# Mutating a nanobody against a bacterial peptidase M23 domain

The binder covers a surface of strands and loops on a bacterial peptidase M23 domain-containing protein. Valine, tyrosine, methionine and isoleucine side chains give the strands a nonpolar stretch, while lysines, arginines and an acidic loop supply charge.

Target sequence: MPYSTAEGGNKGIDISAARGTPIYAAGAGKVVYVGNQLRGYGNLIMIKHNEDYITAYAHNDTLLVNNGQSVKAGQKIATMGSTDADSVRLHFQIRYRATAIDPLRYLPPQGSKPKC

Starting nanobody (VHH): QVQLVESGGGLVQAGGSLRLSCAASGSTSSISITGWYRQAPGKQRELVAAITSGGSTNYADSVKGRFTISRGNAKNTVYLQMNSLSVEDTAVYYCAATHFYIEIIITNENYFDYWGQGTQVTVSS

Backbone model:
């Protein structure tokens, strides 16, 4: 699903693929959250890249990183699942400070996106 | 581009109270969460309390019912009221802030980008 600013709209992008598809970090950073406490996100990873940007990776089946862990761009961090979702997919967000932003407008045209 | 200055620390008898202040300056309008951490000698720094720009609060279990975090009317100052102090509360207390908002408790100190230099709280028996 594409990003939307409408009330109740998609705060990121959704990428469908087979269950177990590797999920990769969009950039280097430090893991600031791993868990399932945000309702509707399932098994969730958040990675802080700098003082302005966090990426979020939702609905995962397995989580391969821990809170406080440093990651490199393209590092495998999870596998795709359907936790708190009605179908197998990755839900990916980029957050600029307190606001989810359109990932397609921020990411370079090439492989900065999470891979499925 | 956010600066934090703590004040209000000092020496206090067990059972007593202190009020810590954290004054923020710089790009303060975009701060989403302000928190207090503490570090006792030889221990890791731990979250004590946090307050969101919307006023929601969270506390470590060890301080619930004794400590209160609040925001001043001027918006740029956050307070930690510490009551019923014991020797185990002795630590350097740090104010921390972040622009990021996540609705759940983030105890991982890497979440916070701005830190004060700390204020010493010493509780004597």
């Amino acid at each position: 699903m594409p990003y939307s600013t409408a009330e109740g709209g998609n705060k990121g992008i959704d990428i469908s693929a087979a269950r177990g598809t590797p999920i990769y970090a969009a950039g280097a950073g430090k893991v600031v959250y791993v868990g399932n406490q945000l309702r509707g996100y399932g098994n969730l990873i958040m990675i802080k890249h700098n003082e302005d940007y966090i990426t979020a990776y939702a609905h995962n089946d397995t989580l391969l990183v821990n809170n406080g862990q440093s990651v490199k761009a393209g590092q495998k961090i999870a596998t795709m699942g359907s936790t708190d979702a009605d179908s197998v997919r990755l839900h990916f967000q980029i957050r600029y400070r307190a606001t989810a932003i359109d990932p397609l407008r921020y990411l370079p045209p090439q492989g900065s996106k999470p891979k499925c | 581009q956010v600066q934090l200055v703590e004040s209000g620390g000092g020496l206090v008898q067990a059972g007593g109270s202190l009020r810590l202040s954290c004054a923020a300056s710089g790009s303060t309008s975009s701060i989403s969460i302000t928190g207090w951490y503490r570090q006792a000698p030889g221990k890791q720094r731990e979250l004590v309390a946090a307050i969101t720009s919307g006023g929601s609060t969270n506390y470590a279990d060890s301080v619930k019912g004794r400590f209160t975090i609040s925001r001043g009317n001027a918006k740029n100052t956050v307070y930690l009221q510490m009551n019923s102090l014991s020797v185990e509360d002795t630590a350097v207390y740090y104010c921390a802030a972040t622009h990021f908002y996540i609705e759940i408790i983030i105890t991982n100190e890497n979440y916070f980008d701005y830190w004060g230099q700390g204020t010493q709280v010493t509780v004597s028996s």

Numbering runs sequentially along each chain and follows no antibody scheme. All structures and binding outcomes here are computed, not measured.

The starting nanobody engages mainly through CDR3. Its F100 sits among target K48, E51, D52, Y53, I54 and R97, its I102 meets target M46, and its I104 lies against target Y33, Q37 and L38. Binder D113 forms a salt bridge with target K48, and S30 in CDR1 hydrogen-bonds to target R97.

## Trial 1: I105L

With I105L in CDR3, predicted affinity rises over the starting design. Neither isoleucine nor leucine holds a steady contact with the target here, so the contacts do not explain the gain. The mutation is carried forward.

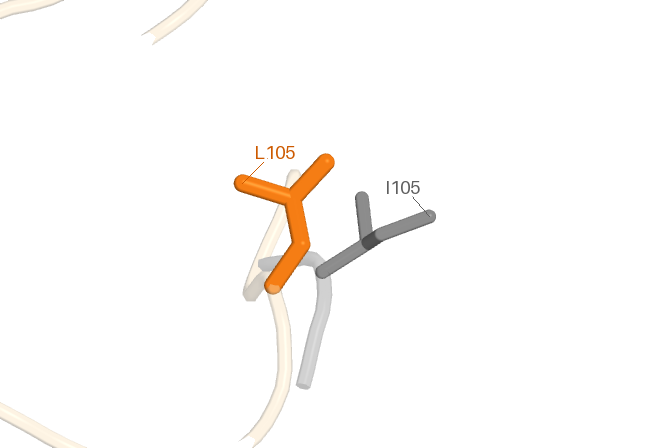
Binder I105L is shown with the old side chain gray and the new one orange; target residues, blue in other close-ups, are too distant to be drawn. Each close-up shows one of several predicted models, with close polar atoms joined by dashes; the text follows the consensus of the predictions, so the two can differ.

## Trial 2: H99N + N108R + Y111N

H99N + N108R + Y111N is expected to be a much weaker binder and is dropped. In the best design so far, H99 rests against target R97, N108 hydrogen-bonds to the backbone of target V31 and touches V32, and Y111 covers target I54. The variant cannot be placed reliably, and the effects of the three CDR3 mutations cannot be separated.

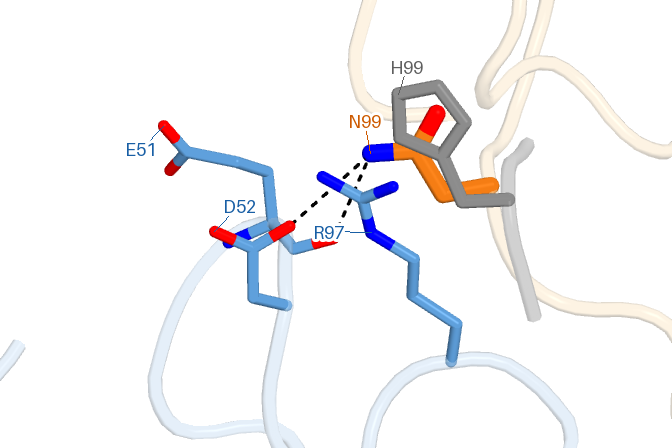
Binder H99N is shown beside target E51, D52 and R97.

## Trial 3: Y101Q + Y114V

Predicted binding is sharply reduced by Y101Q + Y114V. Binder Y101 lies against target A98, while binder Y114 only grazes target E51. Removing both CDR3 rings may cost packing or loop support, but the variant's position is too uncertain to tell. Both tyrosines stay.

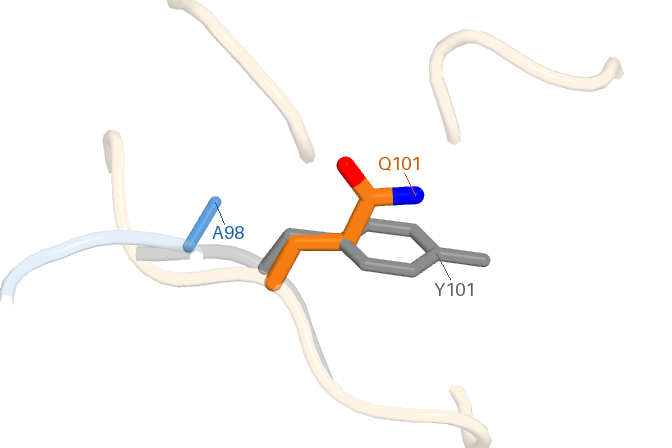
Binder Y101Q appears with target A98.

## Trial 4: Y101L + N110L

Y101L + N110L is expected to hurt and is not kept. Before the change, binder Y101 touches target A98, and binder N110 leans on target K30 and makes a backbone hydrogen bond to target K48. The leucines replace an aromatic ring and a polar amide, but no dependable complex emerges to show which loss matters.

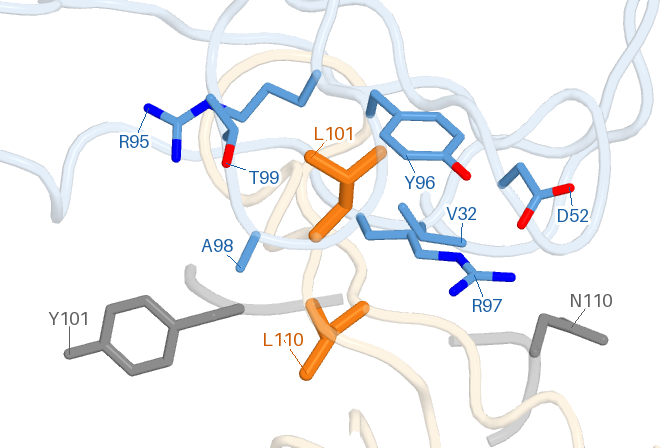
The Y101L + N110L variant is laid onto the earlier design's pose, with target V32, D52, R95, R97 and A98 among the residues drawn.

## Trial 5: I104T

Predicted affinity falls with I104T. The CDR3 isoleucine contacts target Y33 and Q37, whereas threonine touches target L38 instead. A smaller, more polar side chain probably covers this patch less well. New contacts elsewhere (binder Q1 with target E51, binder S30 with target R97, and a salt bridge from binder E103 to target K11) do not compensate, and I104 stays.

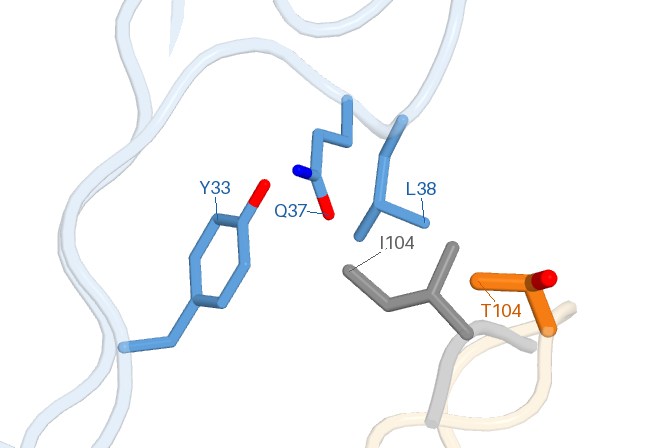
Binder I104T is shown with target Y33, Q37 and L38.

## Trial 6: S30I + N110Q

S30I + N110Q is expected to be a weaker binder and is set aside. Binder S30 only brushes target R97, while binder N110 engages target K30 and K48. Isoleucine adds nonpolar bulk to CDR1, and glutamine moves the CDR3 amide one carbon farther out. With the variant's placement uncertain, the cause remains open.

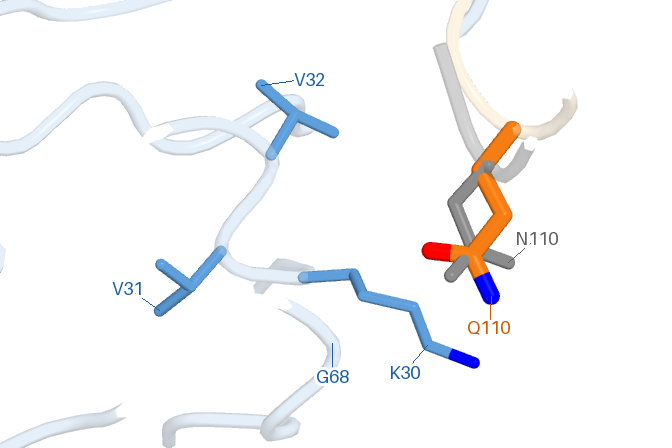
Binder N110Q is shown near target K30, V31, V32 and G68.

## Trial 7: S56G + H99R

Predicted binding is improved by S56G + H99R, and both are kept. Position 56 in CDR2 has no lasting target contact before or after. Binder R99 preserves the histidine's packing against target R97 and adds a salt bridge to target D52. That pairing plausibly outweighs the repulsion between the two arginines, although S56G may also contribute.

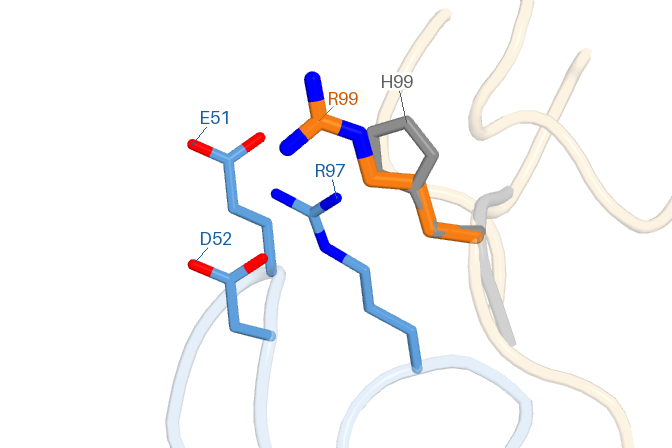
Binder H99R appears alongside target E51, D52 and R97.

## Trial 8: N108Y + Y114R

With N108Y + Y114R, predicted affinity falls steeply, so neither is retained. In the best design so far, N108 hydrogen-bonds to target N67 and the backbone of target V31 and V32, and Y114 hydrogen-bonds to target E51. A bulky ring may be unable to replace the compact amide at 108, but the variant yields no trustworthy arrangement and Y114R could also be responsible.

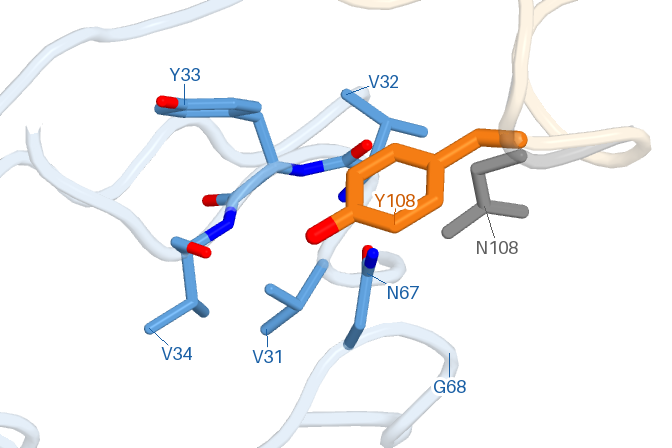
Binder N108Y is overlaid on the earlier design's pose, with target V31 through V34, N67 and G68.

## Trial 9: I104V

I104V is expected to hurt. Isoleucine now reaches target Y33, Q37 and L38, while valine, one carbon smaller, loses L38. Binder I102 also loses contact with target R95. Together with I104T, this suggests that the patch rewards reach and that being nonpolar is not enough. Isoleucine remains.

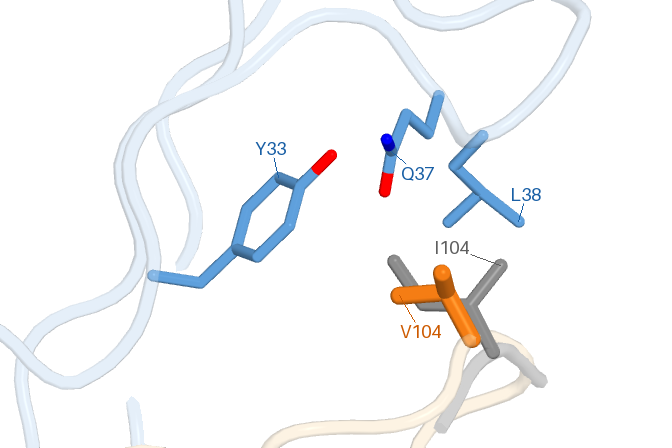
Binder I104V is drawn with target Y33, Q37 and L38.

## Trial 10: D113S

D113S is expected to help and is carried forward. The CDR3 aspartate's salt bridge to target K48 becomes a serine hydrogen bond, and packing against target E51 persists. Serine may be favored because it engages the lysine without putting a negative charge beside the glutamate. Elsewhere, binder S30 gains packing against target R97 and binder Y114 against target E51, while binder E103 loses a salt bridge to target R95.

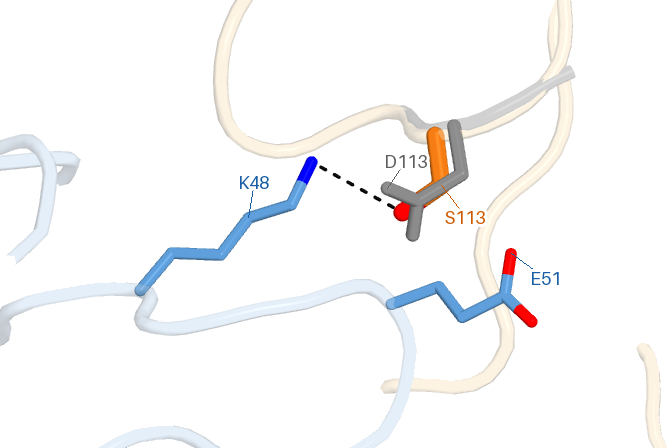
Binder D113S is shown with target K48 and E51.

## Trial 11: R99H + F100K + I104Y

R99H + F100K + I104Y greatly reduces predicted binding and is rejected. It removes the arginine paired with target D52, puts a charge where binder F100 nestles against target Y53, I54 and their neighbors, and enlarges the side chain facing target Y33, Q37 and L38. Any of these could be costly, and no reliable binding geometry is found.

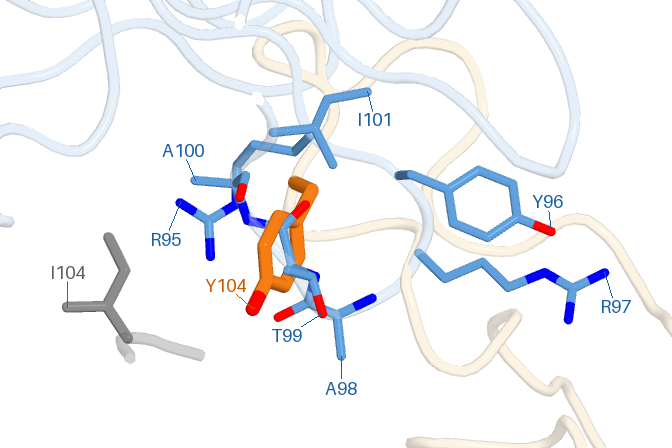
Binder I104Y is superimposed on the earlier design's pose, with target R95 through I101.

## Trial 12: F100Y + Y114H

F100Y + Y114H is expected to be a far weaker binder and is discarded. Tyrosine adds a hydroxyl to the closely surrounded ring of binder F100, while histidine shortens a residue that touches and hydrogen-bonds to target E51. Crowding at 100 is plausible, but the mutations come together and their new contacts are unresolved.

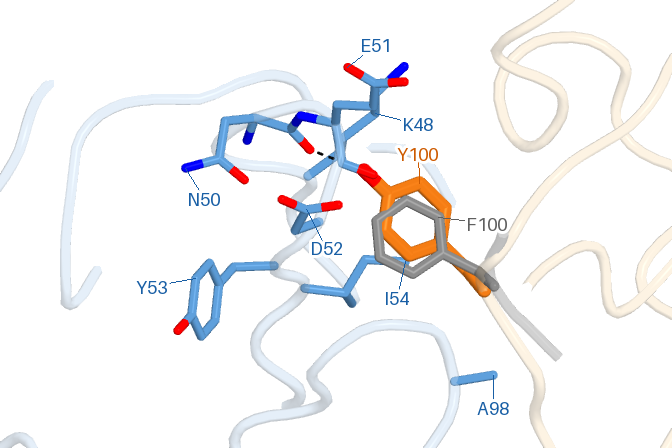
Binder F100Y is shown among target K48, N50 through I54, and A98.

## Trial 13: S30T + Y111F + F112W

Predicted affinity rises with S30T + Y111F + F112W, which becomes the best design so far. Binder T30 stays against target R97 but lacks serine's hydrogen bond. Binder F111 keeps target I54 and gives up target V32. Both F111 and W112 make backbone hydrogen bonds to target K48, which binder F112 hardly reached, and binder R99 gains a salt bridge to target E51. The new side chains may help by reseating the CDR3 backbone, though none can be credited alone.

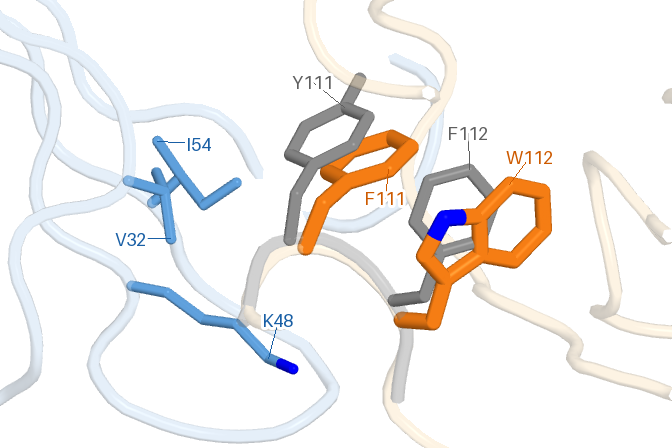
Binder Y111F and F112W appear with target V32, K48 and I54.

## Trial 14: Y101L + Y114F

Y101L + Y114F is expected to be a stronger binder, and both mutations are adopted. Binder L101 meets target A98 as tyrosine did. Binder F114 still rests on target E51 but loses the hydrogen bond, so the contacts offer no clear reason for the gain. Y101L also appears in trial 4, which casts suspicion on N110L there, although the surrounding sequence differs.

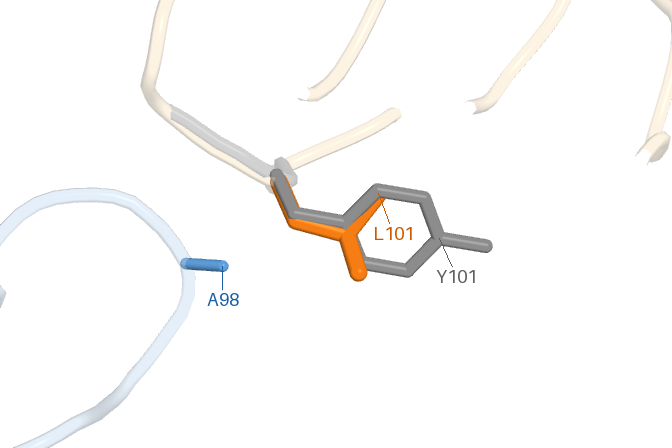
Binder Y101L is shown next to target A98.

## Trial 15: R99D

R99D causes a large fall in predicted affinity, and arginine stays. Aspartate gains a salt bridge to target R97 and keeps the backbone hydrogen bond with target A98, but gives up the bridges to target E51 and D52. Binder F100 and W112 also lose contacts with target K48, as does binder T30 with target R97. The likely reading is that complementing the acidic loop matters more than pairing with the neighboring arginine.

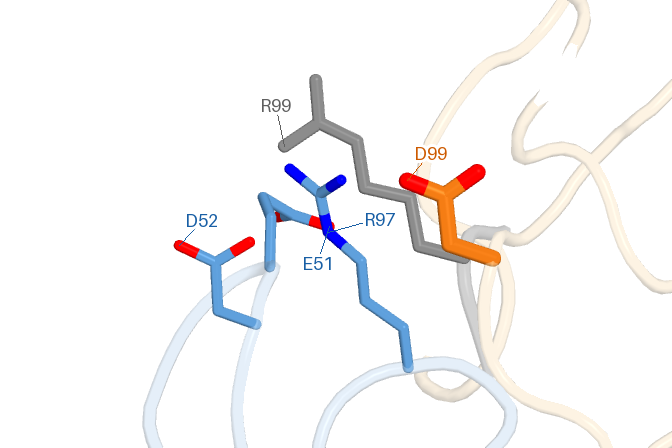
Binder R99D is drawn beside target E51, D52 and R97.

## Trial 16: F100W

Predicted binding is much reduced by F100W, so phenylalanine is retained. Binder F100 fits among target K48, E51, D52, Y53, I54 and R97, whereas the tryptophan variant has no well-defined placement. The larger ring probably does not fit. The losses in variants carrying lysine or tyrosine here are also consistent with a site selective for both size and nonpolar character.

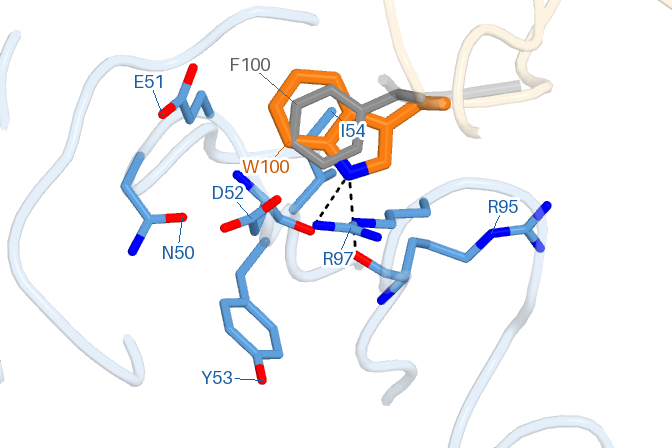
Binder F100W is shown with target N50 through I54, R95 and R97.

## The overall best design

The design from trial 14 is the overall best and is expected to be a much stronger binder than the start, with a confidently predicted interface. It carries S30T + S56G + H99R + Y101L + I105L + Y111F + F112W + D113S + Y114F.

Final sequence: QVQLVESGGGLVQAGGSLRLSCAASGSTSTISITGWYRQAPGKQRELVAAITSGGGTNYADSVKGRFTISRGNAKNTVYLQMNSLSVEDTAVYYCAATRFLIEILITNENFWSFWGQGTQVTVSS

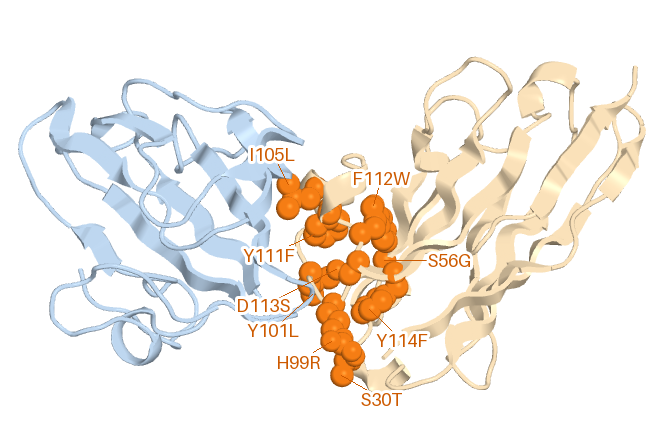
The whole final complex is shown with the target pale blue, the binder pale orange and the side chains that differ from the start as orange spheres.

## What this target wants from a binder

The predictions favor an interface carried by CDR3. Around the target's acidic loop, they favor phenylalanine at binder position 100, arginine at 99 to pair with target E51 and D52, and a small neutral hydrogen-bonding residue at 113 beside target K48.

Along the target's nonpolar stretch, the favored design uses aliphatic side chains. Binder I102 covers target M46, I54 and R95, and binder I104 reaches target Y33 and L38. Binder L105, initially without a partner, ends up against target V32, Y33 and M46.

Binder N108 hydrogen-bonds to the backbone of target V32, and binder residues 110 to 112 hold target K48 through backbone hydrogen bonds. Asparagines at 108 and 110 and aromatic rings at 111, 112 and 114 look preferable, though that evidence comes only from combined mutations.

In the binder, the predictions argue most directly against a negative charge at 99 or 113, a larger ring at 100 and a shorter side chain at 104.